Interviewer: The target is a PqqD family protein from Chromatiales, with the sequence MCMPLSPSTLLQLHTDIRQTRVSDEGIILRQEDGEILVVNEVAIRFVELIDGNRNLDELTDILLQEYKVDRSTLADDLAEYASELISHNVLSITAS

The starting nanobody is EVQLVESGGGLVQAGGSLRLSCVASGITVSSASLAWYRQPPGNERDWVATIISDLLMYADSVKGRFTVSRDNAKNTLYLQMNSLEPEDTATYYCWDKRNEIWGQGTLVTVSS

Designer: All the structures and binding effects here are predicted, not measured.

Interviewer: Numbering each chain sequentially, what does Leu55 to Gln do in the binder's CDR2 loop?

Designer: The predicted effect is strongly negative. Leucine rests against the target's Val42, Ala43, Asp77 and Tyr81. Glutamine hydrogen-bonds to target Asn40 and Tyr81 but packs only against Tyr81, and the binder's Ser53 and Asp54 lose their hydrogen bonds. A polar amide seems a poor trade on this largely hydrophobic patch. The starting design remains the incumbent.

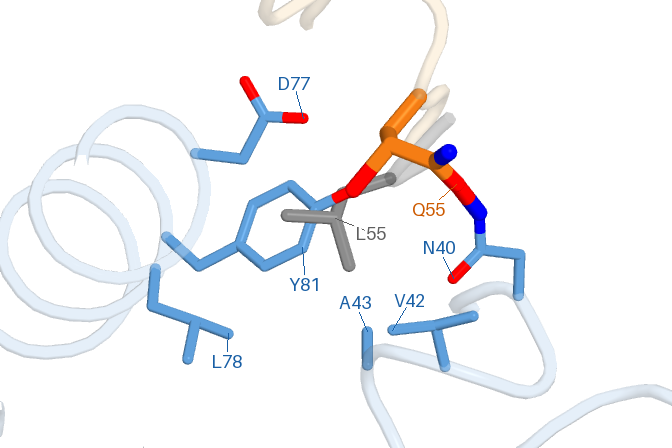
Leu55 to Gln, with the old side chain gray, the new one orange, and target residues including Asn40, Val42 and Tyr81 blue. These views use one predicted model apiece and draw its polar contacts as dashes; the text counts only contacts that most of the models share.

Interviewer: What about Asp54 to Gln together with Leu55 to Phe?

Designer: The pair is predicted to boost binding and becomes the incumbent. Gln54 keeps a backbone hydrogen bond to target Asn40 and adds contact with Val42. Phe55 still meets the target's Val42, Ala43 and Tyr81, and reaches Leu78 in place of Asp77. The ring may fill the patch better, though this variant cannot separate the two edits.

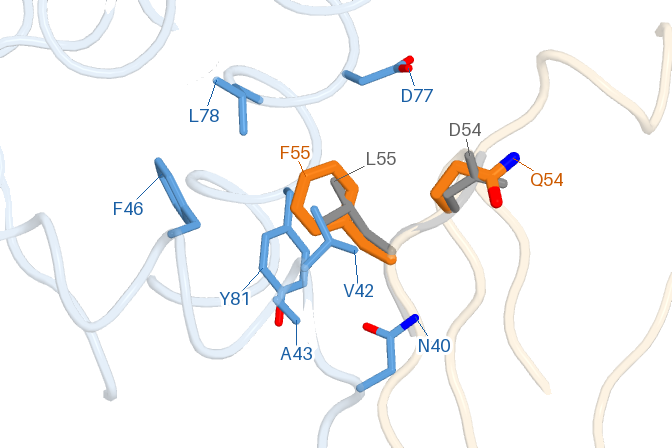
Asp54 to Gln and Leu55 to Phe, with target Asn40, Val42, Leu78 and Tyr81.

Interviewer: And Arg98 to Gln, in CDR3?

Designer: The predicted effect is neutral, so arginine stays. Glutamine still touches target Glu80 but cannot form the salt bridge. The binder's Lys97 shifts its own salt bridge from target Glu84 to Glu80, which may compensate.

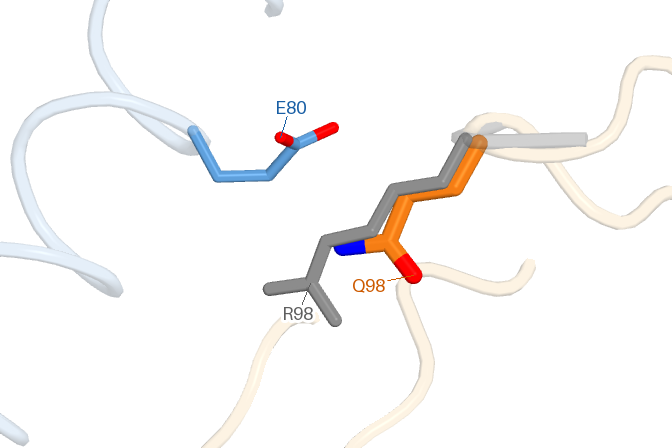
Arg98 to Gln beside target Glu80.

Interviewer: How does Met57 to Leu fare, in CDR2?

Designer: Predicted binding is about the same, and methionine is kept. It lies against the target's Val39, Tyr81, Leu85 and His88, while leucine meets Leu37, Leu85 and His88. Either hydrophobic shape apparently suits this surface.

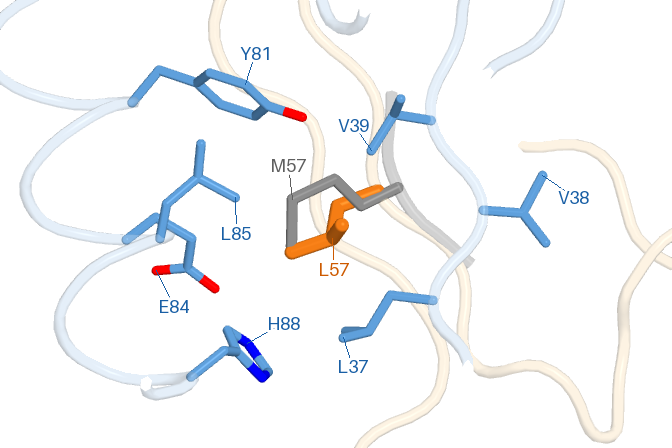
Met57 to Leu among target Leu37, Val39, Tyr81, Leu85 and His88.

Interviewer: What happens next door with Tyr58 to Val?

Designer: This edit is also predicted to be neutral and is not adopted. Both residues make a backbone-to-backbone hydrogen bond with Val38 on a target strand, which probably explains why the side chain matters little.

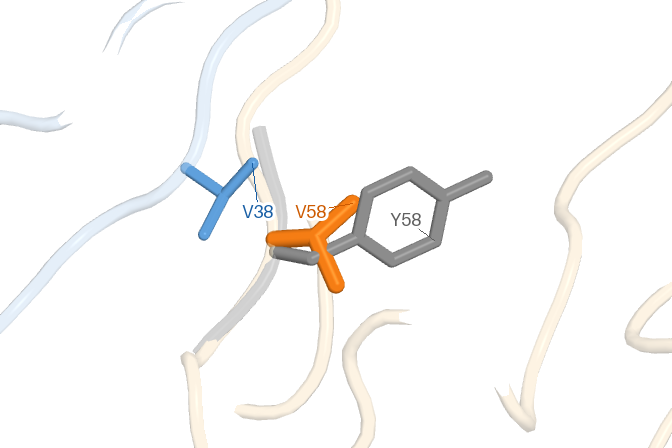
Tyr58 to Val beside target Val38.

Interviewer: And Ser53 to Leu, in the same loop?

Designer: It is predicted to diminish binding sharply, so the incumbent stands. Serine touches target Asp77 and hydrogen-bonds to it, whereas leucine only touches it. The binder's Lys97 also loses a hydrogen bond to target Ser83. A bulky, nonpolar group may sit badly so close to a carboxylate.

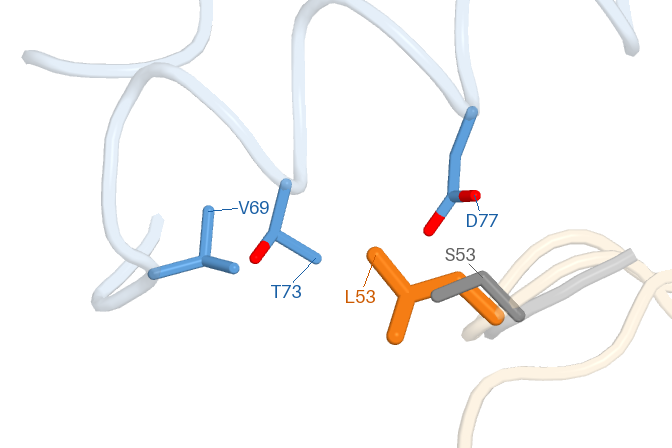
Ser53 to Leu with target Val69, Thr73 and Asp77.

Interviewer: What does Phe55 to Leu do, with the binder's Gln54 left in place?

Designer: The predicted effect is negative. Leucine keeps the target's Val42, Ala43 and Tyr81 but trades Leu78 for Asp77. Since only position 55 changes, this supports a contribution from phenylalanine itself, plausibly through its longer hydrophobic reach. Phenylalanine stays.

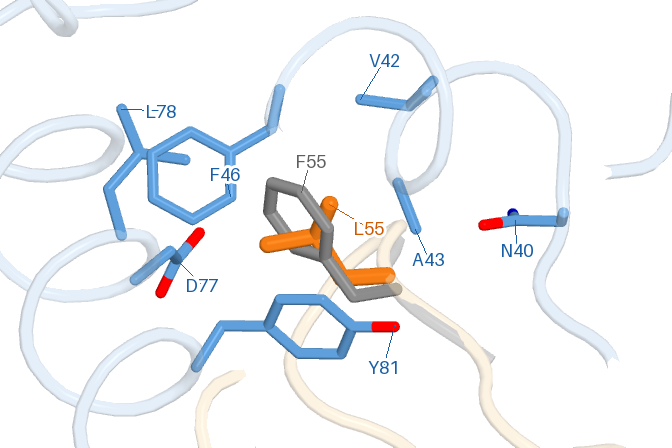
Phe55 to Leu among target Val42, Ala43, Asp77, Leu78 and Tyr81.

Interviewer: How about Lys97 to Arg, in CDR3?

Designer: Its predicted effect is positive, making this variant the incumbent. Lysine forms a salt bridge with target Glu84 and a hydrogen bond with Ser83. Arginine gives up that hydrogen bond here, but still lies against both residues and pairs with Glu80 as well as Glu84. Its broad guanidinium group seems well suited to spanning two acids one helical turn apart.

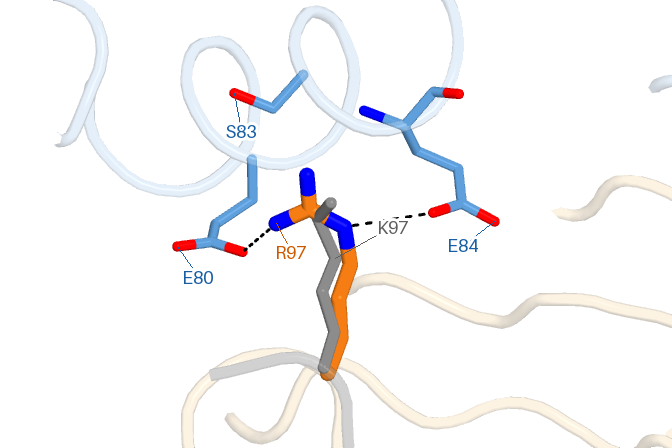
Lys97 to Arg with target Glu80, Ser83 and Glu84.

Interviewer: And Met57 to Arg?

Designer: That is predicted to diminish binding greatly, and it is dropped. In the incumbent, methionine nestles among the target's Leu37, Val39, Tyr81, Glu84, Leu85 and His88. The variant cannot be placed reliably on the target, so its contacts are unknown. The cost of burying a charge on a mostly hydrophobic surface is a plausible cause.

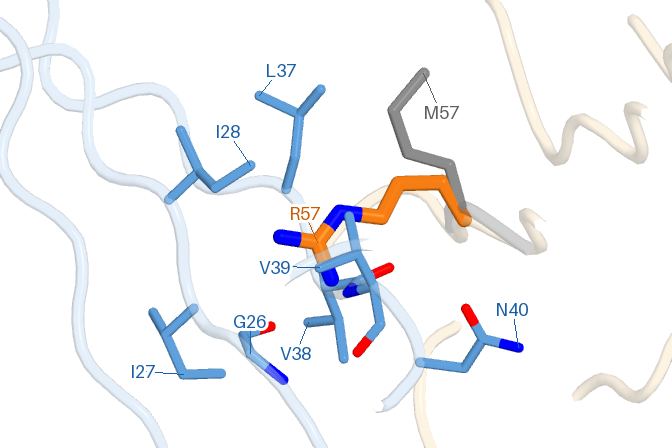
Met57 to Arg, overlaid on the incumbent's pose, with target Ile28, Leu37, Val38 and Val39.

Interviewer: What does Phe55 to Leu do now that the binder carries Arg97?

Designer: Again the predicted effect is negative, and phenylalanine is retained. Leucine once more exchanges target Leu78 for Asp77, so the preference for the ring holds with either lysine or arginine at binder position 97.

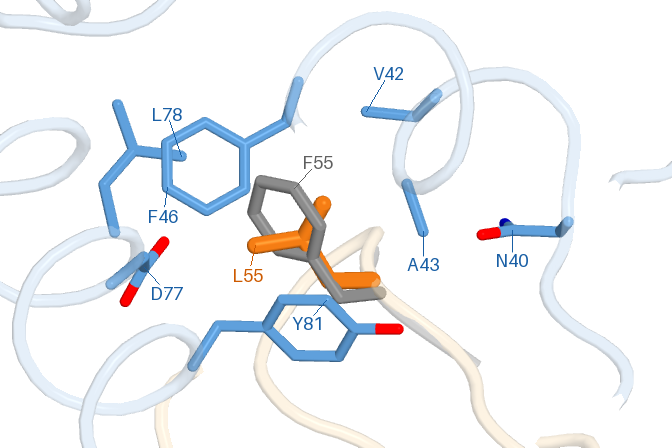
Phe55 to Leu with target Val42, Ala43, Asp77, Leu78 and Tyr81.

Interviewer: And Phe55 to Thr?

Designer: Threonine is predicted to diminish binding too, leaving the incumbent in place. It touches the target's Ala43 and Tyr81 but loses Val42 and Leu78. It is probably too short to cover the patch.

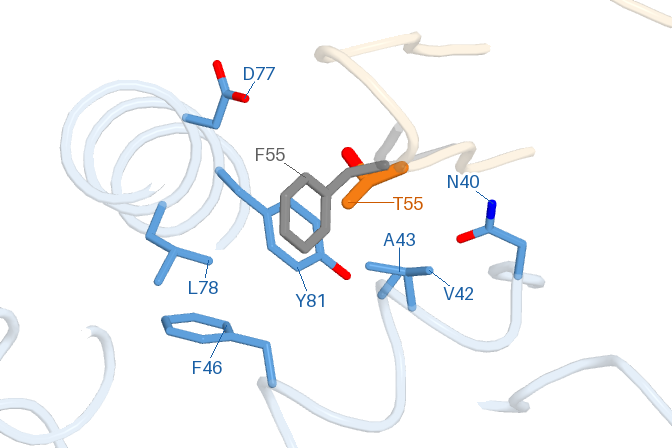
Phe55 to Thr among target Val42, Ala43, Leu78 and Tyr81.

Interviewer: What comes of Ile52 to Trp, in CDR2?

Designer: Predicted binding is essentially unchanged, so isoleucine stays. Tryptophan keeps the contacts with target Glu80, Tyr81 and Glu84, adds Asp77, and hydrogen-bonds to Glu80. However, the binder's Thr50 loses its hold on target Glu84, so gains and losses may cancel.

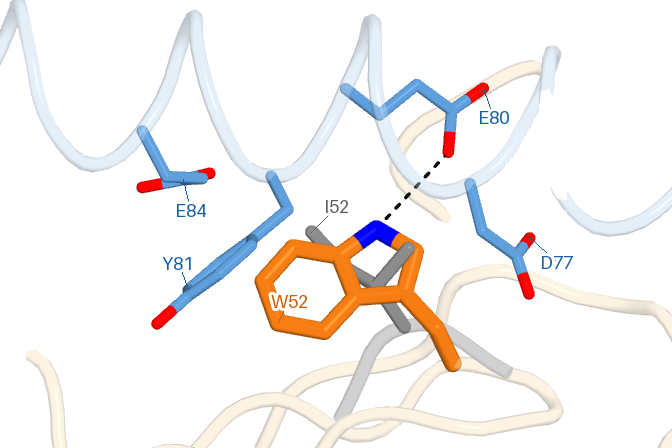
Ile52 to Trp with target Asp77, Glu80, Tyr81 and Glu84.

Interviewer: Over in CDR1, what about Ser33 to Thr?

Designer: The predicted effect is neutral, and serine is kept. Both side chains carry a hydroxyl, and both hydrogen-bond to target Glu80.

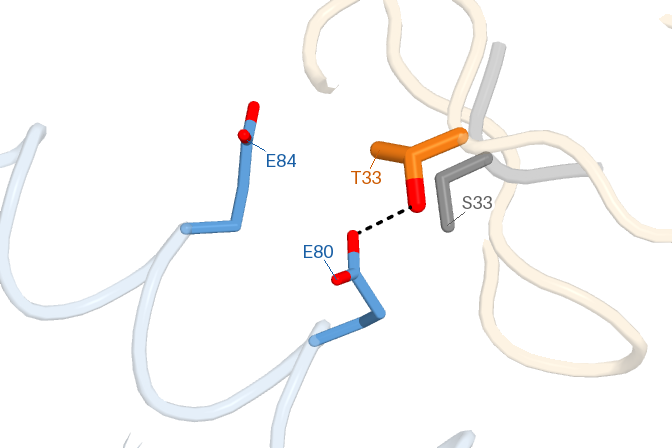
Ser33 to Thr with target Glu80 and Glu84.

Interviewer: And Ser33 to Ile?

Designer: Here the predicted effect is strongly negative, and the edit is discarded. Isoleucine touches target Glu80, but its side chain cannot hydrogen-bond. Since threonine is also branched and is tolerated, the missing hydroxyl is the likely cause, though extra bulk may contribute.

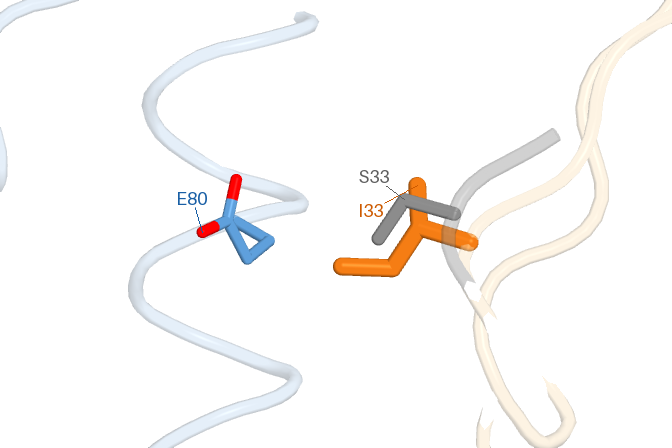
Ser33 to Ile beside target Glu80.

Interviewer: How does Thr50 to Tyr fare, in CDR2?

Designer: It makes little predicted difference, so threonine remains. Tyrosine loses the hydrogen bond to target Glu84 but still lies against it and also reaches Tyr81. The added packing may offset the lost bond.

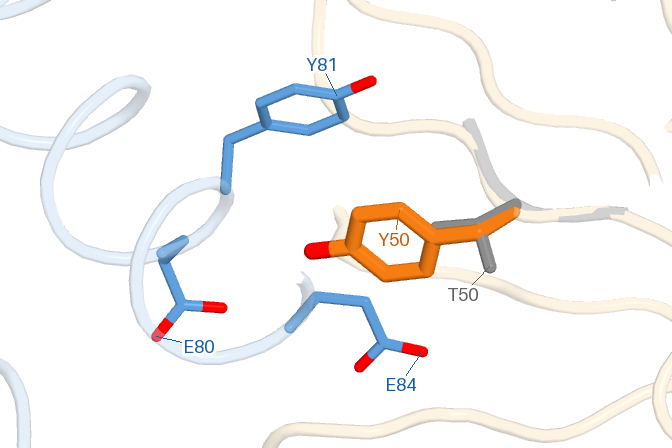
Thr50 to Tyr with target Glu80, Tyr81 and Glu84.

Interviewer: What about Arg98 to His?

Designer: The edit is predicted to be neutral and is not carried forward. A hydrogen bond to target Glu80 replaces arginine's salt bridge and packing. Together with the glutamine variant, this suggests that a salt bridge from binder position 98 is dispensable.

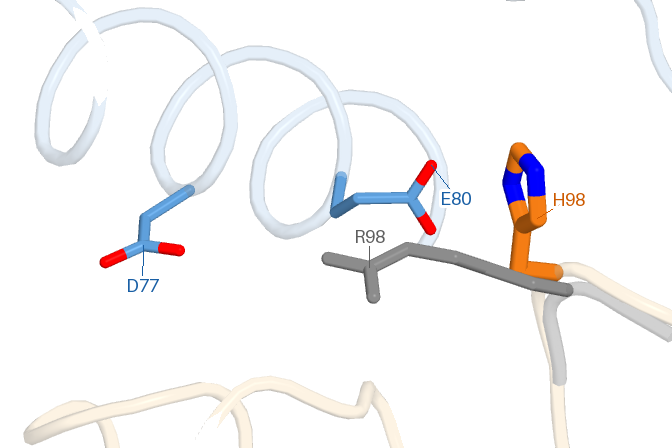
Arg98 to His with target Asp77 and Glu80.

Interviewer: And Ser53 to Gly?

Designer: Glycine is predicted to boost binding, and this variant becomes the incumbent. It loses serine's hydrogen bond and only grazes target Asp77. Meanwhile the binder's Ile52 trades target Glu84 for Asp77, and the binder's Phe55 gains target Leu74 and Asp77. Removing the side chain may let the loop settle against the helix. Leucine at this position loses the same hydrogen bond, so its penalty more likely comes from bulk.

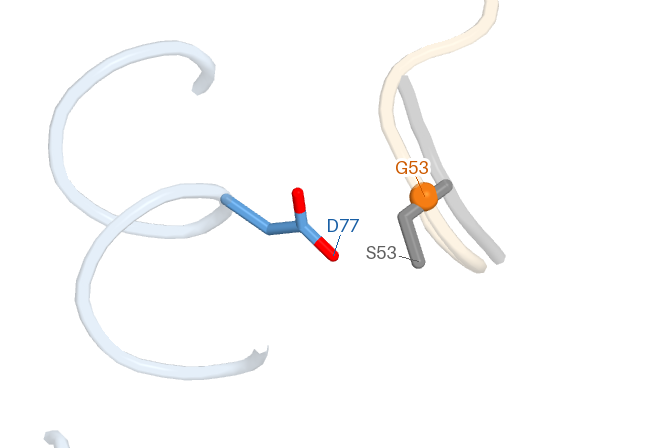
Ser53 to Gly beside target Asp77.

Interviewer: What does Ile52 to Pro do when combined with Gln54 to Asp?

Designer: Together they are predicted to diminish binding severely, and neither is kept. In the incumbent, Ile52 rests on target Asp77, Glu80 and Tyr81, and the backbone of Gln54 bonds to target Asn40. No trustworthy arrangement emerges for the variant, so there are no new contacts to explain the result. Proline might distort the loop, or aspartate might be repelled by the acidic surface, but neither edit can be singled out.

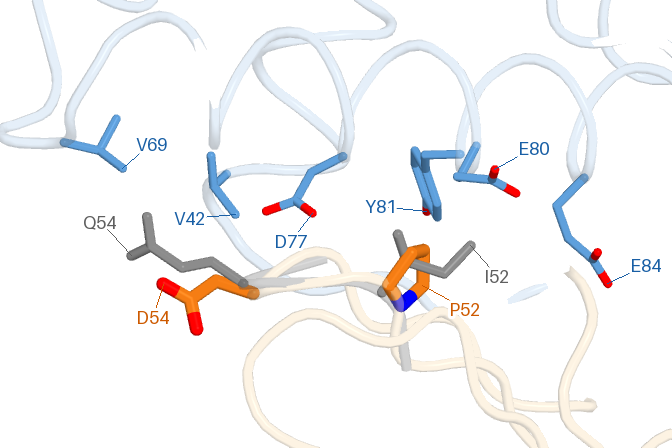
Ile52 to Pro and Gln54 to Asp, with target Val42, Asp77, Glu80 and Tyr81.

Interviewer: Which design is best overall?

Designer: It is the one carrying Ser53 to Gly, Asp54 to Gln, Leu55 to Phe and Lys97 to Arg. Relative to the start, the predicted effect is strongly positive, and the interface is modelled with confidence. Its sequence is EVQLVESGGGLVQAGGSLRLSCVASGITVSSASLAWYRQPPGNERDWVATIIGQFLMYADSVKGRFTVSRDNAKNTLYLQMNSLEPEDTATYYCWDRRNEIWGQGTLVTVSS

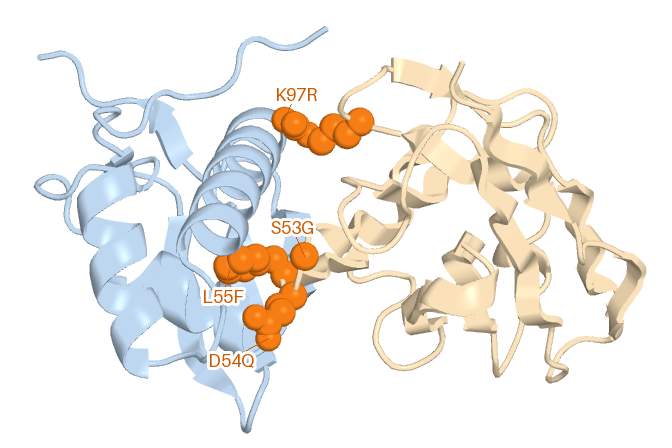
The whole final complex, with the target pale blue, the binder pale orange, and side chains that differ from the start as orange spheres.

Interviewer: So what does this target want from a binder?

Designer: The predictions favor a hydrophobic center in CDR2. Phenylalanine is the best residue tried at binder position 55, covering the target's Val42, Ala43, Leu74, Leu78 and Tyr81. Binder position 57 suits methionine or leucine, against target Leu37, Leu85 and His88. Alongside, the backbones of the binder's Leu56, Tyr58 and Asp60 pair with the target's Asn40, Val38 and Ile36.

Facing the target's acidic helix, they favor arginine at binder position 97 to bridge Glu80 and Glu84, a small hydroxyl side chain at 33, and glycine at 53. Binder positions 50, 52, 58 and 98 tolerate the single edits tried, without gain. The predictions argue against smaller or polar residues at 55, arginine at 57, bulk at 53, a nonpolar side chain at 33, and proline at 52 combined with aspartate at 54.